User: A methionine on a strand of my target, a DUF4878 domain-containing protein from Bacteroidota, sits amid hydrophobic side chains from a 93-residue minibinder.

Target: MNKFVLAALLFAGLFFNSCERKLSQNDVENELKKAMTNQLYKGIGNDSSKVKYQVVSVNFFEDKGFYECEFKVHMTSNTTDTTGIMAARISKDFSRVARKY

Starting binder: MSKEEKLLKIAEEQFKELREKAEEEDSEKVIEELIKLIKKLKKIVGKYKRVLRYVLSEAFDIYMELVPAGAKSKEFEELIEELIEEEEEEENQ

Backbone model:
């Protein structure tokens, strides 16, 4: 490995570690809604032919290592058209959704 | 243990019992029991906002499990919507 390339990688690594950019509240809300939407469809085998979910809004607060979330979810099917509230915890990297901790 | 935590525990146990019964009952009977449970818990939880929100979330979760199988209840949907609206009105005051 070239010494210049190695040095550049070290500087880039330091830059990423030192320049932690916080997400805006809107960015966090969008990521939380996306994670919740994916989880809802995963729960029905990714089969949207019978039920459609739309995550309308989220209220959240940050807690130790995760977001405590409360979603407003619109659900439609052949038989229903309703909106309810769903609580979930979502990891700060948005990769894990736990319903009712 | 605070009153709120006691009420959360009561609500948790009631939903656990309903889920266990639901394994043996058809969807329509489960929804009837769910409506009764929400009304009962609403009276018990009173002003404890966090507990009410837990009740609404658990109830909707159970209902969502039943809808793909063809279940529906206008009564349940109206009840949930009414309670959500009441909660939002209190928040704005």
């Amino acid at each position: 490995m070239n010494k210049f390339v190695l040095a550049a990688l070290l500087f880039a690594g330091l830059f990423f570690n030192s320049c932690e950019r916080k997400l805006s509240q809107n960015d966090v809300e969008n990521e939380l809604k996306k994670a919740m939407t994916n989880q809802l469809y995963k729960g029905i085998g990714n089969d949207s032919s019978k039920v459609k979910y739309q995550v309308v809004s989220v209220n959240f607060f940050e807690d130790k290592g995760f977001y405590e979330c409360e979603f407003k979810v619109h659900m439609t099917s052949n038989t229903t058209d309703t909106t309810g509230i769903m609580a979930a915890r979502i990891s700060k990297d948005f990769s894990r959704v736990a319903r009712k901790y | 243990m605070s009153k709120e935590e006691k009420l959360l525990k009561i609500a948790e146990e009631q939903f656990k019992e309903l889920r266990e019964k639901a394994e043996e009952e058809d969807s329509e009977k489960v929804i009837e029991e769910l409506i009764k449970l929400i009304k009962k818990l609403k009276k018990i939880v009173g002003k404890y906002k966090r507990v009410l929100r837990y009740v609404l979330s658990e109830a909707f979760d159970i209902y969502m499990e039943l809808v793909p199988a063809g279940a529906k209840s206008k009564e349940f949907e109206e009840l949930i919507e009414e309670l959500i609206e009441e909660e939002e009105e209190e928040e704005n005051q």

How do they meet?

Advisor: That residue is the target's Met75, covered by Phe60, Tyr63, Met64 and Val67 of the binder's third helix. All structures and binding outcomes here are computed, and none has been checked by experiment. Each trial makes a replacement in the template, the best design so far.

User: What does tyrosine in place of the binder's Val67 do?

Advisor: It is predicted to diminish binding. Valine rests against target Met75 and Thr80, whereas the variant cannot be placed reliably. The ring may be too large for that spot.

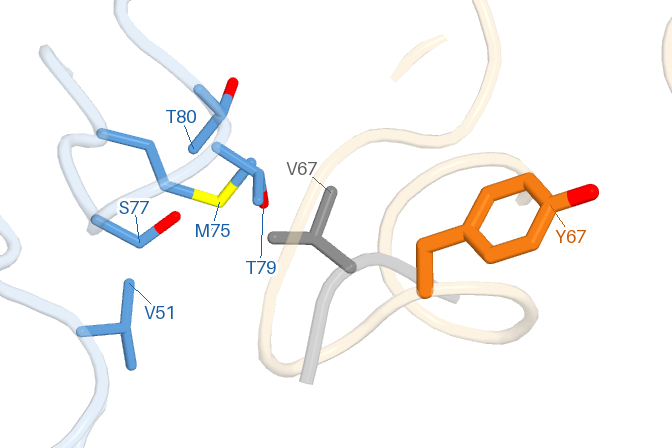
Tyrosine (orange) in place of Val67 (gray), with target residues, including Met75 and Thr80, in blue. In every panel, a dashed line is a polar contact in that particular model; a bond that most other predictions lack is treated as absent in the text.

User: And histidine in place of Tyr63?

Advisor: Predicted binding is weaker. Tyrosine lies against target Met75, and with histidine no dependable arrangement emerges. A smaller, more polar ring probably covers methionine less well.

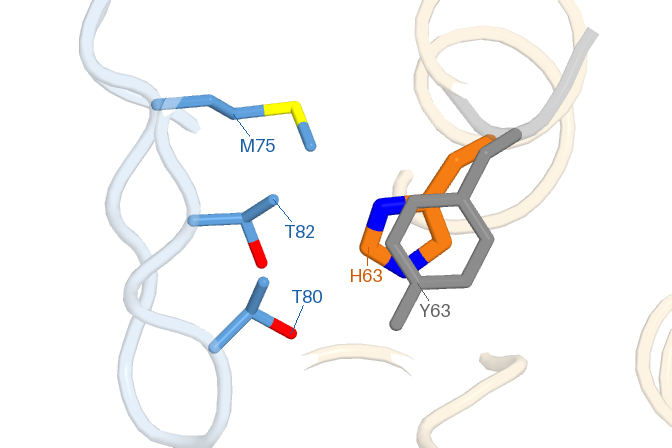
Histidine in place of Tyr63, near target Met75, Thr80 and Thr82.

User: What about serine in place of Phe60?

Advisor: This variant is less likely to bind, by the model. Phenylalanine spans target Met75, Thr82, Thr83, Gly84 and Met86. Serine leaves the binder's position uncertain, presumably because it cannot cover that broad surface.

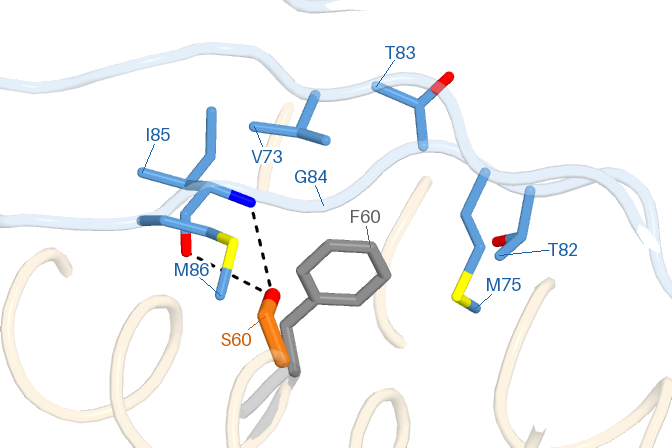
Serine in place of Phe60, facing target Met75, Gly84 and Met86.

User: And tryptophan in place of Phe60?

Advisor: That is also predicted to diminish binding, so the starting design remains the template. The complex is too uncertain to read contacts from, though the larger ring may fit poorly.

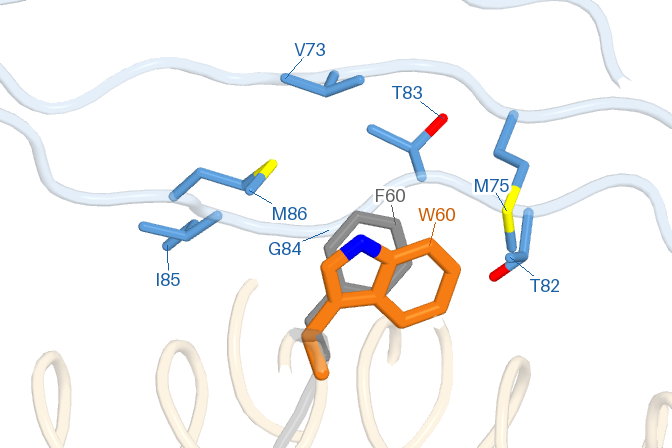
Tryptophan in place of Phe60, laid onto the earlier design's pose beside target Met75, Gly84 and Met86.

User: In the first helix, what does lysine in place of Glu12 do?

Advisor: Predicted binding is about the same. Glutamate has no consistent partner in this template. Lysine reaches target Tyr101 without evident benefit and is not kept.

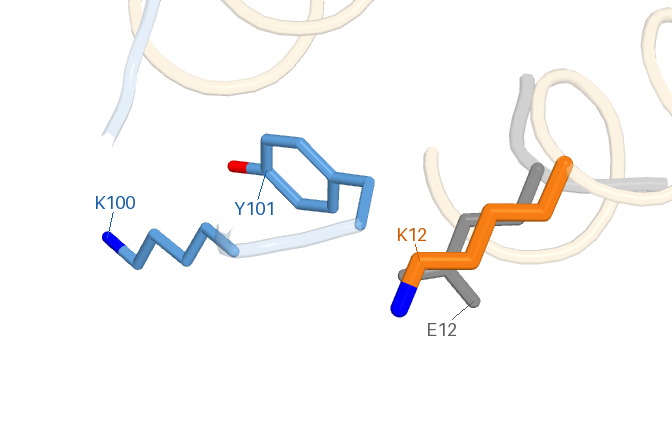
Lysine in place of Glu12, near target Lys100 and Tyr101.

User: How does serine in place of Asp61 fare, in the third helix?

Advisor: It is predicted to boost binding and joins the template. A salt bridge with target Arg99 becomes a hydrogen bond, while binder Leu56 gains contact with target Ile85, and binder Phe60 with target Val73. The smaller side chain may let the helix settle more snugly.

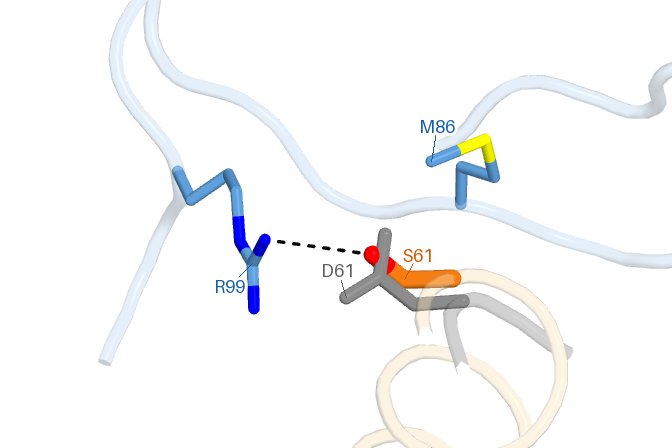
Serine in place of Asp61, beside target Met86 and Arg99.

User: What about tyrosine in place of Pro68, further along that helix?

Advisor: Predicted binding is much stronger, and this becomes the template. Proline touches target Ile44 and Val51. Tyrosine keeps both, adds packing against target Lys50 and hydrogen-bonds to target Asp47. Its ring and hydroxyl seem to suit this partly hydrophobic, partly polar patch, and removing proline may also steady the helix. The gain comes despite binder Arg50 now approaching the similarly charged target Lys100.

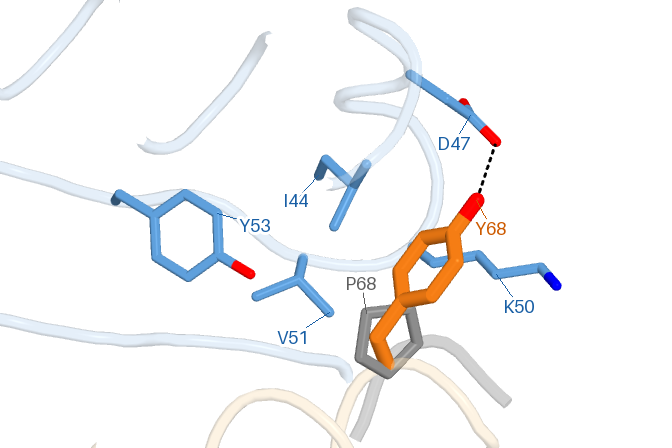
Tyrosine in place of Pro68, among target Ile44, Asp47, Lys50 and Val51.

User: On this template, what does tryptophan in place of Phe60 do?

Advisor: It makes the design less likely to bind, by the model, so phenylalanine stays. Tryptophan covers much the same surface but loses target Val73, suggesting that shape matters more than size here.

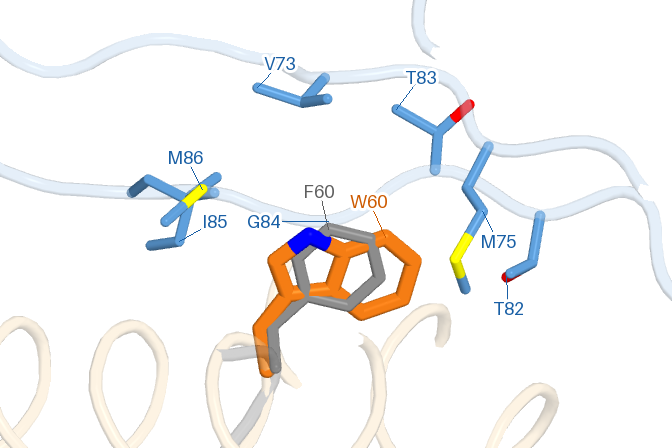
Tryptophan in place of Phe60, with target Val73, Met75 and Met86.

User: And aspartate in place of Glu28, in the second helix?

Advisor: The prediction hardly moves. Neither residue makes lasting contact with the target, and the template stands.

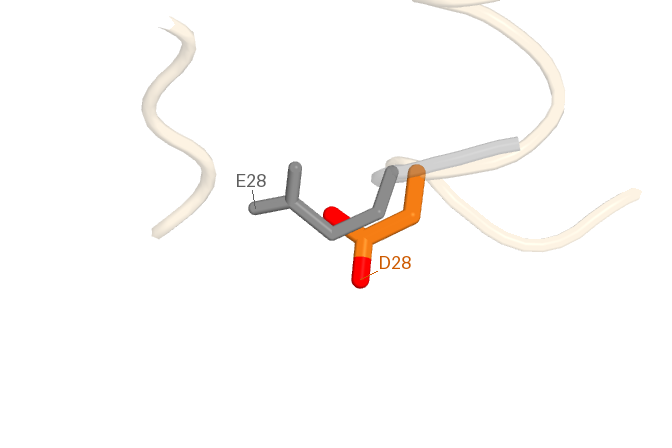
Aspartate in place of Glu28, with no target residue close enough to draw.

User: What happens with serine in place of the binder's Lys72?

Advisor: This replacement is predicted to boost binding and is carried forward. From this loop position, both side chains touch target Thr79, but with serine, binder Glu77 also packs against target Thr80. A shorter side chain perhaps allows a closer local fit.

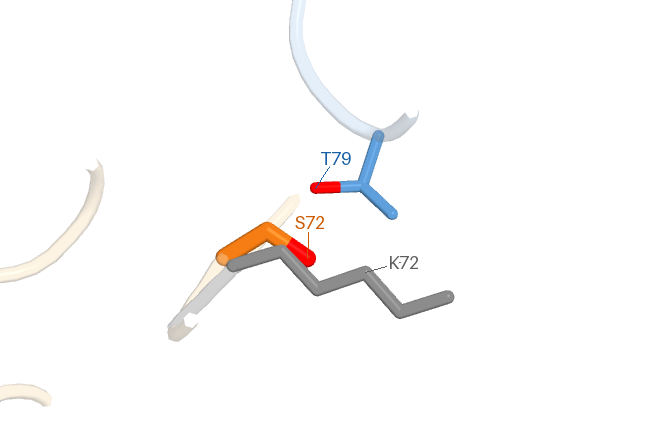
Serine in place of binder Lys72, beside target Thr79.

User: How about alanine in place of Val45?

Advisor: Predicted binding is essentially unchanged, and valine stays. This second-helix position has no steady target partner with either residue.

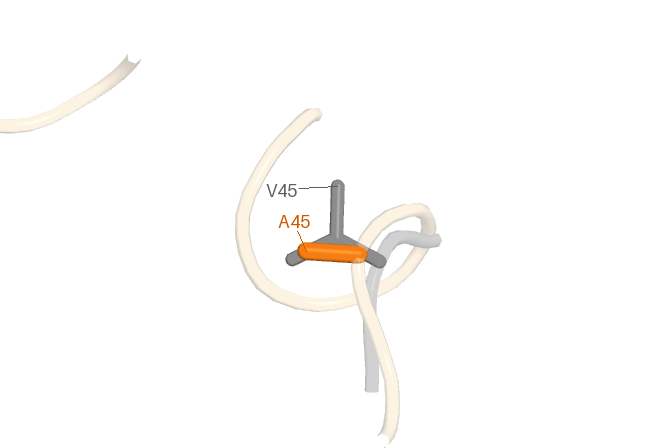
Alanine in place of Val45, with no target residue in drawing range.

User: And methionine in place of Leu56, in the third helix?

Advisor: The design is far less likely to bind, by the model. Leucine sits against target Ile85, which methionine only grazes. Binder Arg50 also moves away from target Lys100. Leucine's branched shape plausibly supplies packing that a flexible chain cannot, and it is retained.

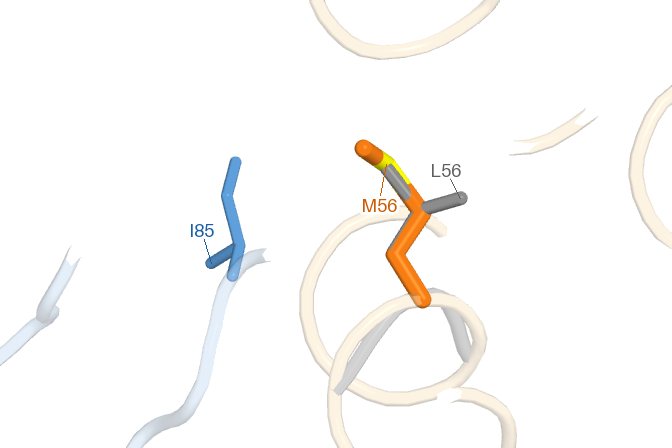
Methionine in place of Leu56, next to target Ile85.

User: In the fourth helix, what does lysine in place of Glu78 do?

Advisor: It leaves predicted binding about level and is not adopted. Neither residue steadily engages the target, although neighbouring binder Glu77 loses its packing against target Thr80.

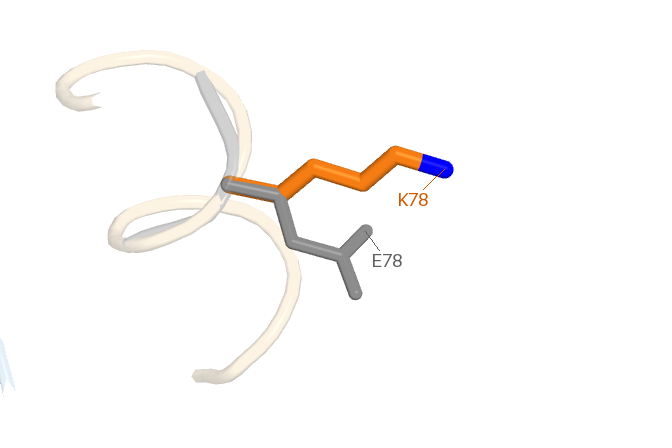
Lysine in place of Glu78, with no target residue near enough to show.

User: What about tyrosine in place of Glu77 itself?

Advisor: Predicted binding is much weaker, so the template holds. Tyrosine still touches target Thr82 but gives up glutamate's hydrogen bond and packing with target Thr80. Binder Glu81 loses its hydrogen bond to Thr82, and binder Arg50 parts from target Lys100. The bulky ring may disturb how this helix sits.

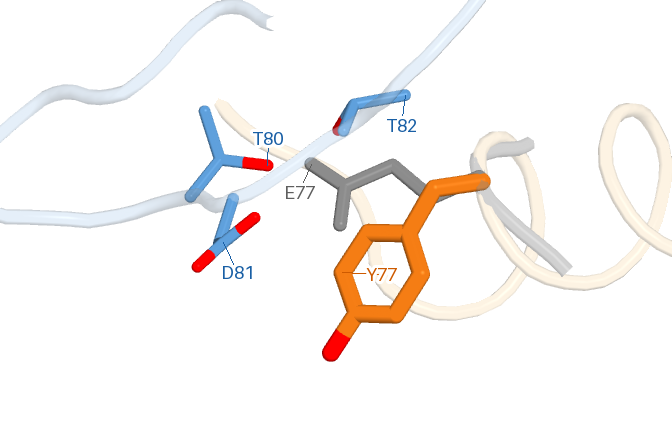
Tyrosine in place of Glu77, facing target Thr80, Asp81 and Thr82.

User: And lysine in place of Glu20?

Advisor: The design is about as likely to bind, by the model. This first-helix position makes no regular target contact with either charge, and glutamate remains.

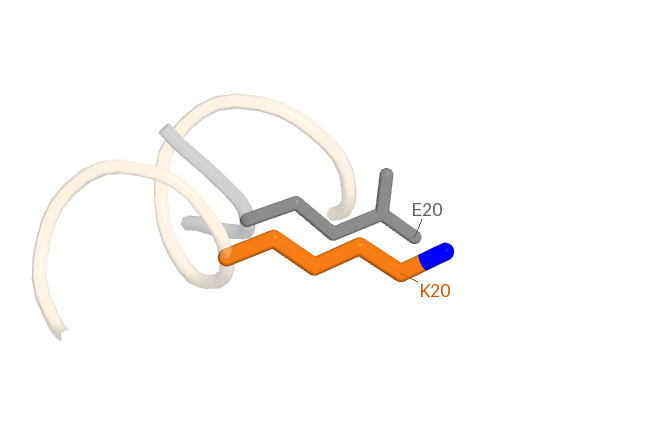
Lysine in place of Glu20, with no target residue close enough to appear.

User: What does aspartate in place of Glu77 do?

Advisor: Predicted binding is similar, and the template is unchanged. Aspartate keeps target Thr82 but loses Thr80, so that hydrogen bond appears dispensable, perhaps offset by a new one from binder Ser72 to target Thr79. Binder Leu8, Arg50 and Phe60 also draw away from target Tyr101, Lys100 and Thr82, respectively, at no evident cost.

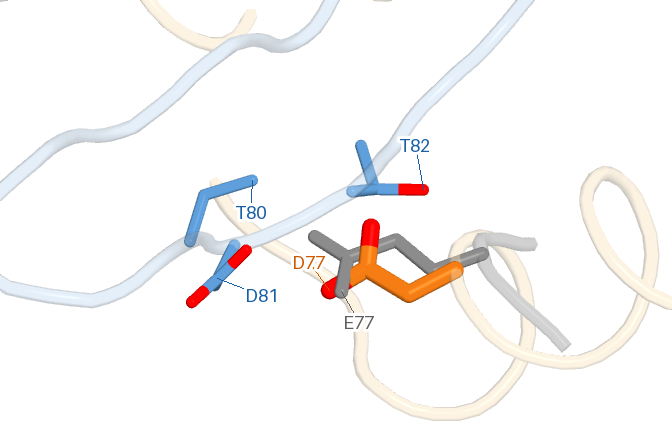
Aspartate in place of Glu77, facing target Thr80, Asp81 and Thr82.

User: Which design is best overall?

Advisor: The one with serine in place of Asp61, tyrosine in place of Pro68 and serine in place of Lys72. Its predicted binding is much stronger than the starting design's, and its interface is modelled with confidence.

Final binder: MSKEEKLLKIAEEQFKELREKAEEEDSEKVIEELIKLIKKLKKIVGKYKRVLRYVLSEAFSIYMELVYAGASSKEFEELIEELIEEEEEEENQ

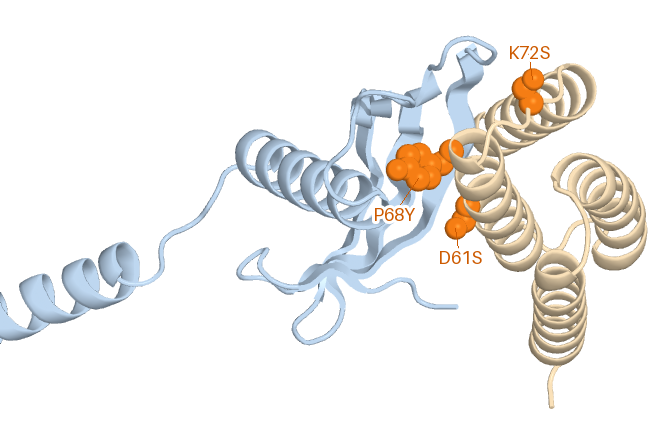
The final complex, with the target pale blue, the binder pale orange and the replaced side chains as orange spheres.

User: What does this target want from a binder?

Advisor: The predictions favor a hydrophobic helix face over target Met75, Ile85 and Met86, with binder Leu56, Phe60, Tyr63 and Val67 each preferred to the alternatives tried. They also favor tyrosine at binder position 68, reaching target Asp47 and Lys50, small polar serines at 61 and 72, and an acidic side chain at 77.

Binder Ser57, Met64 and Ile84 add packing, and binder Glu88 forms a salt bridge with target Lys72, but their importance is untested. Replacements away from the interface make little predicted difference. The things to avoid are bulky rings at binder positions 67 and 77, methionine at 56, histidine at 63, and either serine or tryptophan at 60.